# A minibinder against an AMMECR1 domain

## The sequences and the site

Our target was an AMMECR1 domain-containing protein from the Terrabacteria group, or possibly one domain of it: MKTASDSSLPYGLTQNDIDLLFGIARTALHKTIIEGDHHWQPDLKQLPDPLREPAATFVTMNTDGKLHGCIGSVEARLPMALDVAKNAIAAARHDPRFPVLRADELDRTAIEISILTPLQQVPYQTISDLMQKIRPGIDGVMVARGWQRGLLLPQVWEQLPDPGEFLTHVALKAGAGPEIYLAPDAKVYIFQVHSFTQPAPMSHRQ

Our starting design was this 64-residue minibinder: NRALRLELAGYIQEYFRRHDFIVTDDEADQMVTQLAPDGEEDDPRDAIEFHRDAVEDPLIIIAG

Folding the sequences together gives this model.
Amino acid sequence: MKTASDSSLPYGLTQNDIDLLFGIARTALHKTIIEGDHHWQPDLKQLPDPLREPAATFVTMNTDGKLHGCIGSVEARLPMALDVAKNAIAAARHDPRFPVLRADELDRTAIEISILTPLQQVPYQTISDLMQKIRPGIDGVMVARGWQRGLLLPQVWEQLPDPGEFLTHVALKAGAGPEIYLAPDAKVYIFQVHSFTQPAPMSHRQ
Amino acid sequence: NRALRLELAGYIQEYFRRHDFIVTDDEADQMVTQLAPDGEEDDPRDAIEFHRDAVEDPLIIIAG
């Protein structure tokens, strides 16, 4: 019997699928920290279809209630399960703000997995029209024009709450000014981020 | 081993520069030590590969 998916979850993900992703993240941590295998990947053939879809993810680690690392992808290139495993290893070892995660920290580290929804193109005529269509605090925004690509995650609204400033910074990430939105070949996309947290193993009694 | 540490520092500095942050030489040295501590047997080449890729691929994000 197939587990019913939550219609608000992207990719048709079920809670069982989310549990499997945390299992993948935990296995990746064990592989890189305990076994020295910094390139471990799950076997995709053993996984449900949604976990094999190309998806952009972030893995955030909090050790003893403090941020330890946050690494992710902003474009869906890898199957979801592989992206999660890669980002888990990178968050544990390659975030320059923090030391490599220690073996004795594994049991005290909570994991957050964030999954970006597929990009949805936003039709618009003017920059003012675009500003009215993007939703502060909800939508991440990407602009693409040929080789130029710029993207901001929804959390950036906290620093840039004005839609005009937000769009300007999206353009800056693409190596352009806000005039990029006037180019007839520019395309704008929105997406949302769905985040899930697994508490640290030591936070559970028994 | 100094050459590898300088290479890693360079990629870290370039990544952050592209994301509108200046990382000083001293800060980069601290970051390298966090990723590849002195006296570790681990080769920093995995960290170098990741950070080179992060500079070259704008879709890899160090966030938070």

Every structure and every shift in binding that I describe came from computation, and none from measurement.

Let me begin with the site. The binder's helices gathered around a target segment running from R93 to V100, with binder I12, F16, M31, L35 and H51 all resting on target P96. Near its C-terminus, the binder lay alongside a second target segment, C70 to V74, and made backbone hydrogen bonds with it.

Each variant was built on the best design so far, which I will call the parent, and was compared with it.

## Around target R93 and P96

The first variant was D42->R, in the binder's third helix, where the aspartate formed a salt bridge with target R93. Predicted affinity fell sharply. The new arginine sat close to R93, and the hydrogen bonds from binder Q34 to target P96 and from binder D46 to target H39 disappeared. The likely cause was that an attraction had become a repulsion.

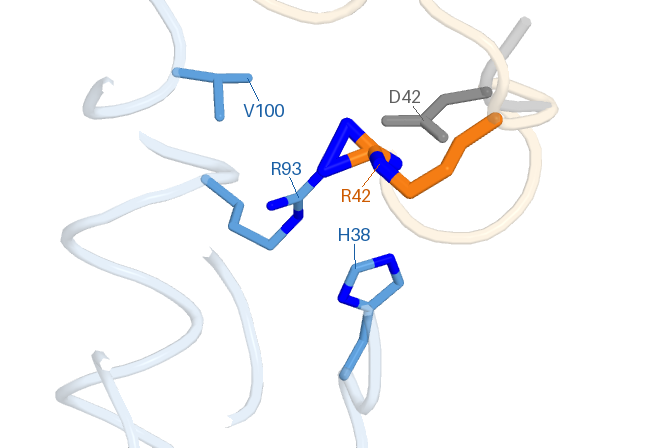
D42->R with target H38, R93 and V100; in the close-ups, the old side chain is gray, the new one orange and the target's residues blue. Throughout, dashed lines are the polar contacts of just the one model drawn; the discussion ignores those that don't recur across predictions.

Next came F16->L in the first helix, replacing a ring that lay against target P96. This was predicted to diminish binding. Leucine still touched P96, but binder H51 shifted its packing from P96 to target H94, and binder D20 gained a salt bridge with target K173. Aromatic rings pack well against proline, so leucine may have been the poorer partner.

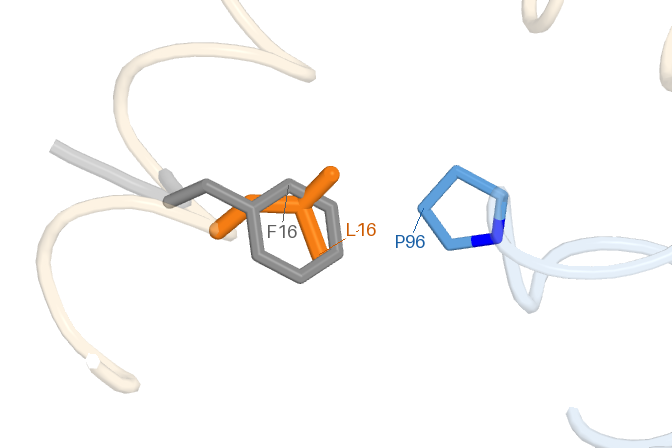
F16->L beside target P96.

Q34->I/H51->S altered two polar residues. Q34, in the second helix, hydrogen-bonded to the backbone of target P96, leaned on F98 and P99, and paired its own backbone with that of V100. H51, in the third helix, bonded to the backbone of target H94 and touched P96. The pair was computed to be highly unfavorable. The binder could not be placed reliably, so there were no new contacts to read, and neither change could be singled out.

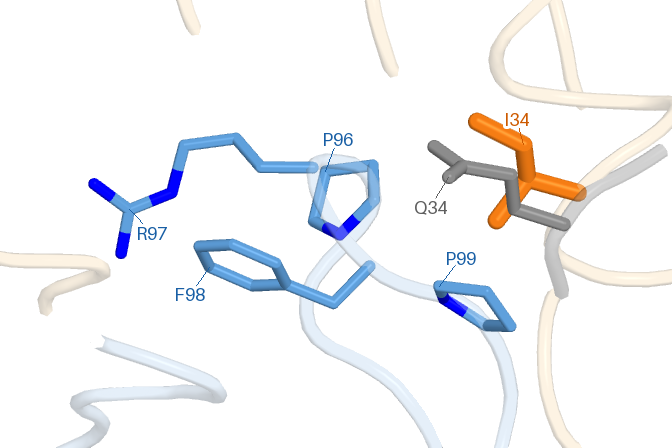
Q34->I with target P96, R97, F98 and P99.

Q34->G then removed the side chain that reached target P96, F98 and P99. Predicted affinity hardly moved. Glycine kept only the backbone hydrogen bond to target V100, which suggested that the glutamine side chain had contributed little on balance.

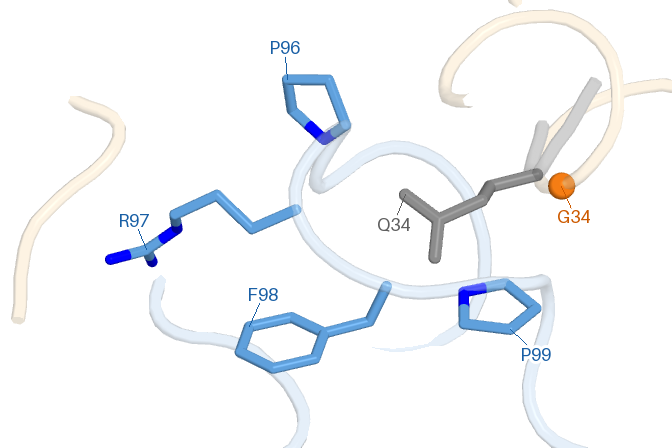
Q34->G beside target P96, R97, F98 and P99.

## The target's V74 and P96 loops

Q34->N/L59->K shortened that same glutamine and replaced a loop leucine that rested on target V74 and E75. Predicted affinity rose, and this variant became the parent. N34 preserved the glutamine's contacts. K59 kept a backbone hydrogen bond to target V74 and lay against E75 and R77, despite sharing a positive charge with R77. A polar residue may have suited this charged patch, but the two changes were not separated.

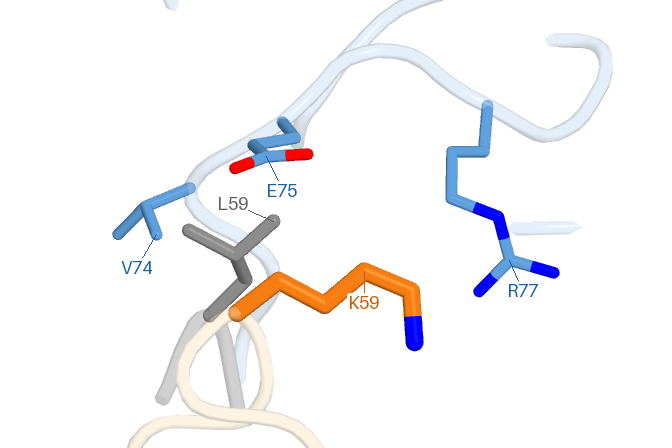
L59->K with target V74, E75 and R77.

On this parent came L35->K/A47->M/K59->A. L35 had packed against target H94 and P96, A47 had grazed H94, and K59 had lain along target E75 and R77. The combination was predicted to destabilize the complex. K35 hydrogen-bonded to the target backbone at R93, D95 and F98, M47 made only glancing contact, and A59 no longer reached R77. Meanwhile, binder N34 lost its contacts with target P96, F98 and P99. The new hydrogen bonds apparently did not repay what was given up.

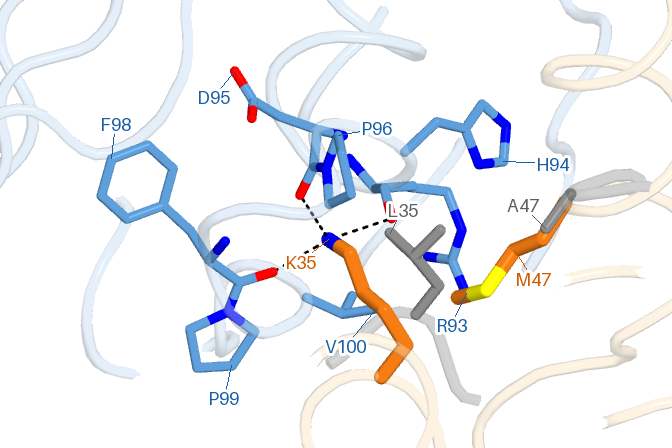
L35->K/A47->M among target R93, H94, D95, P96, F98, P99 and V100.

## The target's histidines and the C70 strand

D46->E lengthened a third-helix residue that, in this parent, only brushed target H38, H39 and H94. The change was computed to be roughly neutral and was not kept. Glutamate reached H38 and hydrogen-bonded to H39, but the cost of ordering a longer side chain may have offset those contacts.

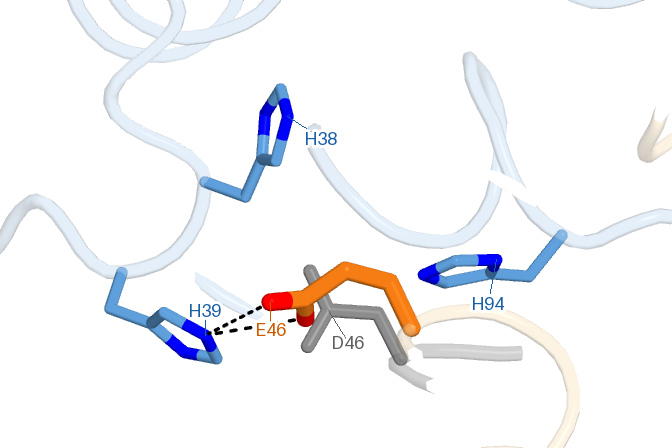
D46->E near target H38, H39 and H94.

Now consider F50->H/A63->S. F50 nestled against target I71, A90 and H94, while A63 sat on target F58 and C70, its backbone bonding to C70 and R97. Predicted affinity dropped steeply, and no dependable bound structure emerged. Both changes put polar groups into largely nonpolar contacts, a plausible penalty, though I cannot divide it between them.

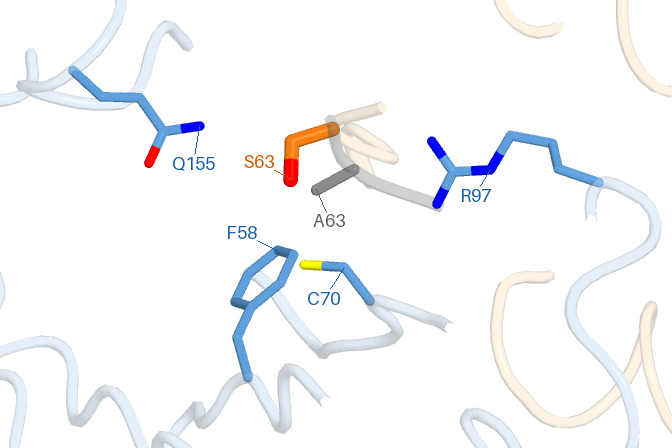
A63->S with target F58, C70, R97 and Q155.

## Target P96 and its surroundings

N34->I exchanged the amide that bonded to target P96 for a branched hydrocarbon. It was predicted to diminish binding greatly. Isoleucine still touched target F98 and P99, but the hydrogen bonds to P96 and V100 were gone, and binder I12 came away from P96. Remember that glycine had managed without the P96 bond. The likelier problem was losing the backbone bond to V100, perhaps because isoleucine branches so close to the main chain.

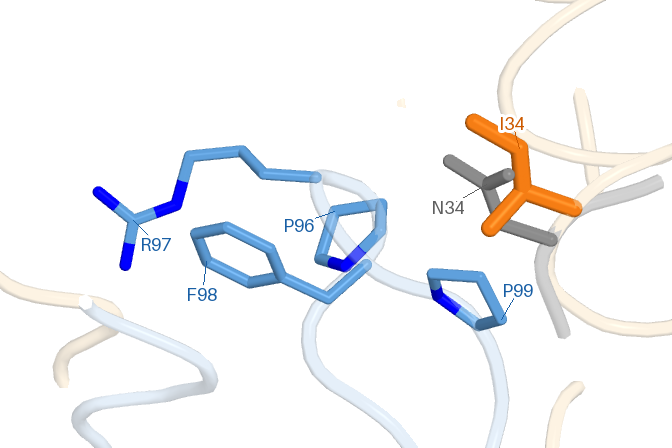
N34->I beside target P96, R97, F98 and P99.

D46->E/K59->R/I62->R involved the aspartate near the target histidines, the lysine on target E75 and R77, and a strand isoleucine touching target I71 and P96. This variant was predicted to destabilize the complex severely, and its docking was too uncertain to interpret. D46->E alone had been neutral, so suspicion fell on the arginines. A charge between I71 and P96 seemed especially costly, although that change was never isolated.

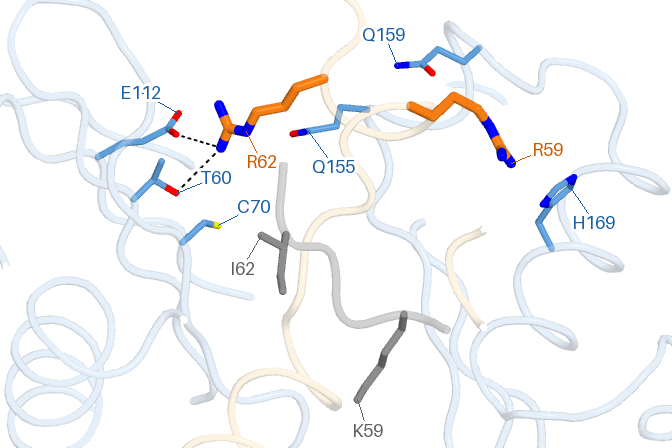
K59->R/I62->R, with the old binder laid onto the new pose and target T60, C70, E112, Q155, Q159 and H169 drawn.

In H19->W/L35->V/D46->S, the outgoing H19 had scarcely reached target K173, L35 had rested on target H94 and P96, and D46 had skimmed the target histidines. The result was computed to be unfavorable. Yet W19 lay against K173, V35 still met H94 and P96, and S46 touched target H38 and hydrogen-bonded to H94. These contacts did not explain the decline.

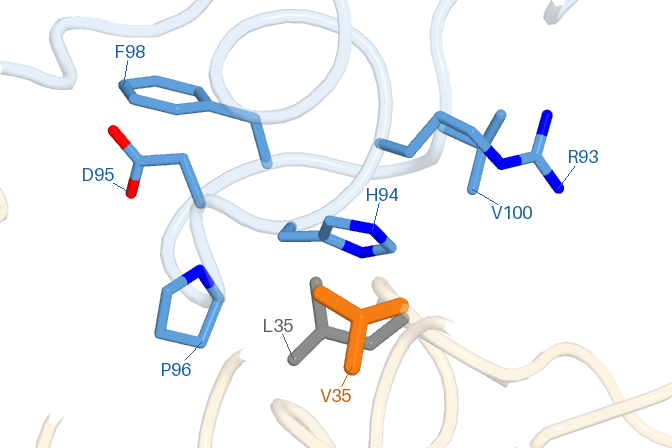
L35->V among target R93, H94, D95, P96, F98 and V100.

N34->W put the largest side chain where asparagine had engaged target P96, F98, P99 and V100. Predicted affinity fell a long way. With no trustworthy placement of the binder, I can only suggest that tryptophan's fused rings fitted poorly against this loop.

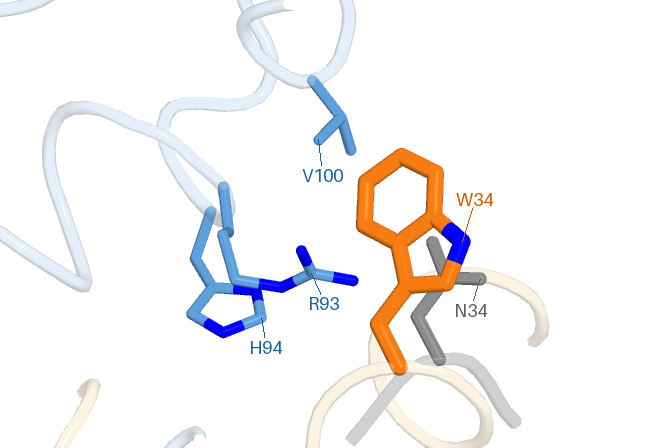
N34->W, with the old binder laid onto the new pose and target R93, H94 and V100 drawn.

## Across both target segments

N34->G/K59->R/A63->I spanned the site: N34 had met the target's P96 loop, K59 its E75 and R77, and A63 its F58 and C70. The set was computed to be strongly unfavorable. G34 retained only the backbone bond to target V100. R59 gained a salt bridge with E75 but remained near the positive R77, and I63 kept alanine's contacts. Since glycine had been tolerated earlier, crowding at 63 or repulsion at 59 seemed more likely, but the contacts did not settle it.

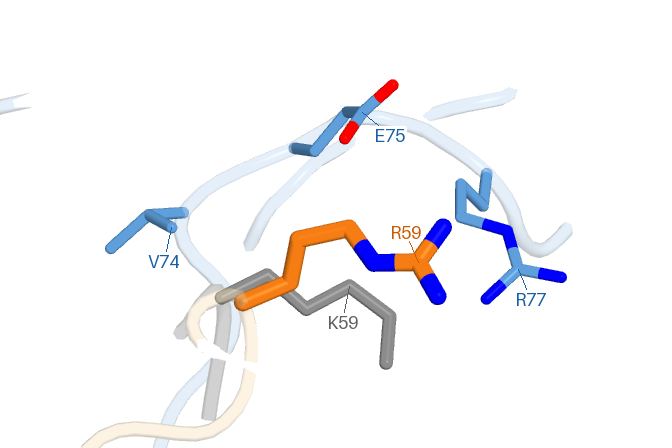
K59->R with target V74, E75 and R77.

L35->T/H51->K replaced two residues that each contacted target H94 and P96. It was predicted to diminish binding drastically, and the binder's position was left unresolved. Less nonpolar cover for P96 could have contributed, as could the loss of histidine's hydrogen bond to the H94 backbone.

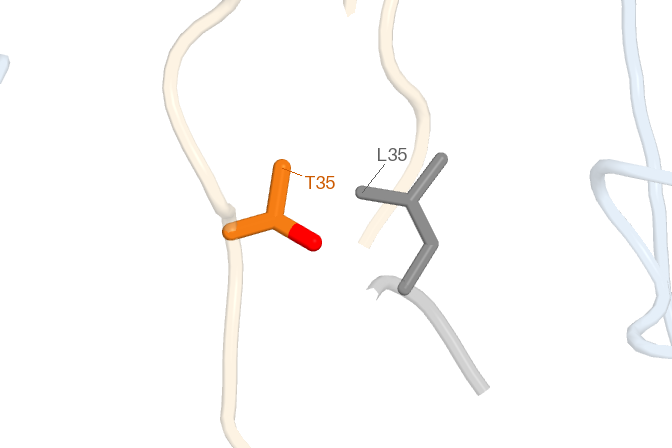
L35->T, with the old binder laid onto the new pose and no target residue near enough to draw.

F50->D/I61->V changed the ring on target I71, A90 and H94, along with a strand residue on target F58 and V74. Predicted affinity plunged, again without a reliable structure. Burying a carboxylate where a phenyl ring had been was probably the harsher change, but trimming I61 may also have mattered.

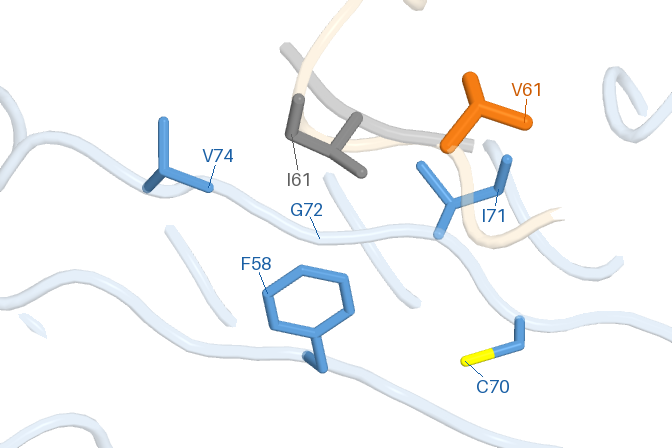
I61->V with target F58, C70, I71, G72 and V74.

## Beside target E75, K173 and P99

K59->N placed a short, neutral amide where lysine had lain against target E75 and R77. This was predicted to boost binding, and the variant became the parent. N59 kept the backbone pairing with target V74, touched S73, E75 and R77, and added hydrogen bonds to the backbone of V74 and E75. The gain probably reflected those bonds, together with removal of the positive charge beside R77.

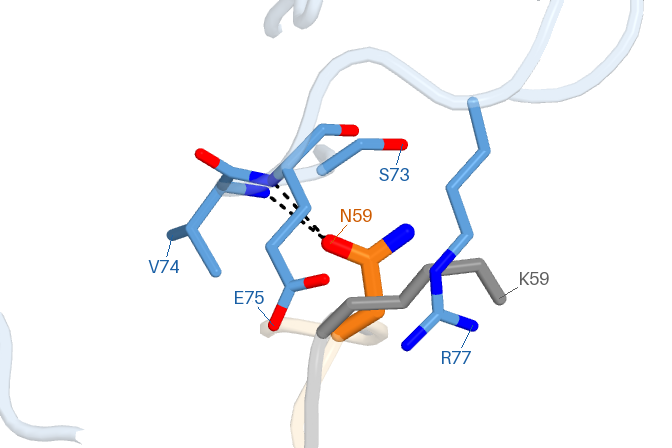
K59->N with target S73, V74, E75 and R77.

D20->G/F21->E/P44->L changed two loop residues and one in the third helix, none in steady contact with the target. The trio was predicted to stabilize the complex and was carried forward. E21 formed a salt bridge with target K173, G20 grazed target L172 and G175, and L44 made no lasting contact. Elsewhere, binder D43 paired with target R93 and binder D46 engaged target H38 and H94, while binder F50 and I61 lost touch with target I71 and V74, respectively. The salt bridges may have helped, and replacing proline may have let the helix settle differently, but no single change could claim the credit.

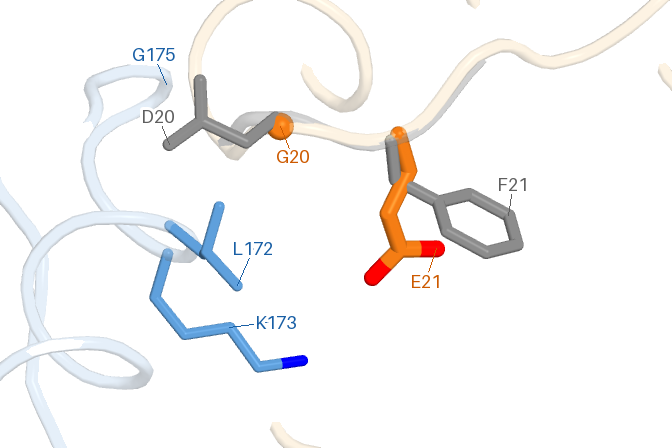
D20->G/F21->E, with the old binder laid onto the new pose and target L172, K173 and G175 drawn.

N34->Y brought a phenol ring to the position where asparagine still contacted target P96, F98, P99 and V100. Predicted affinity was essentially unchanged, and the parent stayed. Tyrosine gave up the P96 hydrogen bond, lay against target R97, F98 and P99, and preserved the backbone bond to V100. Bulk alone therefore seemed a poor explanation for the isoleucine and tryptophan results, although those came from an earlier parent.

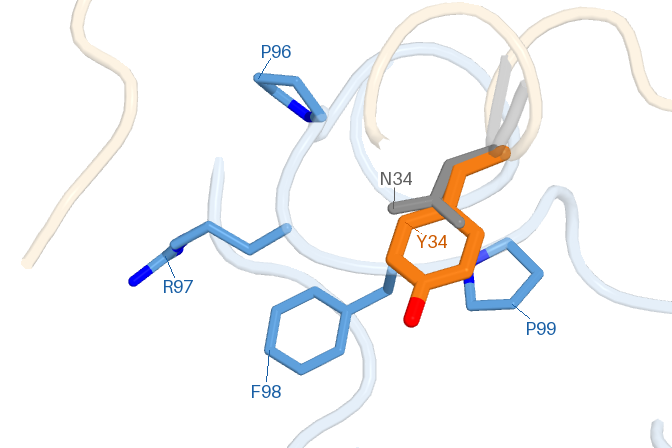
N34->Y beside target P96, R97, F98 and P99.

## The whole interface

The best design carried D20->G/F21->E/Q34->N/P44->L/L59->N, and its predicted affinity was far above that of the start, with a confidently modelled interface.

Here is its sequence: NRALRLELAGYIQEYFRRHGEIVTDDEADQMVTNLAPDGEEDDLRDAIEFHRDAVEDPNIIIAG

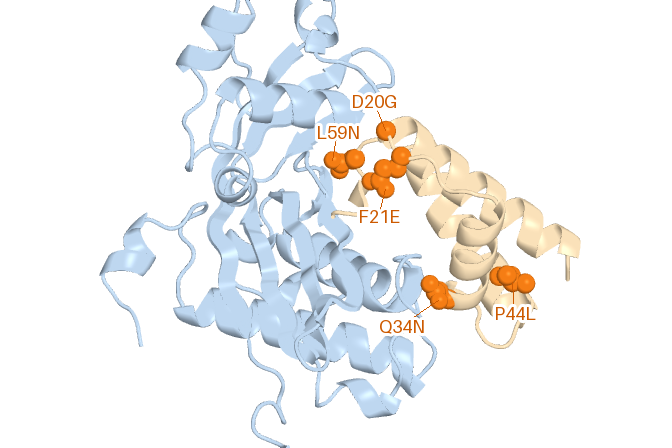
The final complex, with the target pale blue, the binder pale orange and the side chains that differ from the start as orange spheres.

So what does this target want from a binder? The predictions favored a largely nonpolar cradle for target P96, built from binder I12, F16, M31, L35, H51 and I62, with phenylalanine preferred to leucine at 16. In the best design, F50 covered target A90 and H94, while I61 and A63 rested on target F58 and bonded to the backbone of G72 and C70. Variants that put polar or charged replacements at 35, 50, 51 or 62 all lost predicted affinity, though each carried several changes.

Around that core, the predictions favored a neutral amide at binder 59 that could reach the target backbone. They also favored designs with acidic residues facing target R93 and K173, supplied in the end by D43 and E21. Position 34 accepted glutamine, asparagine, glycine or tyrosine, all of which kept the backbone bond to target V100. The clearest things to avoid, by these predictions, were isoleucine or tryptophan at 34 and a positive charge at 42, next to target R93.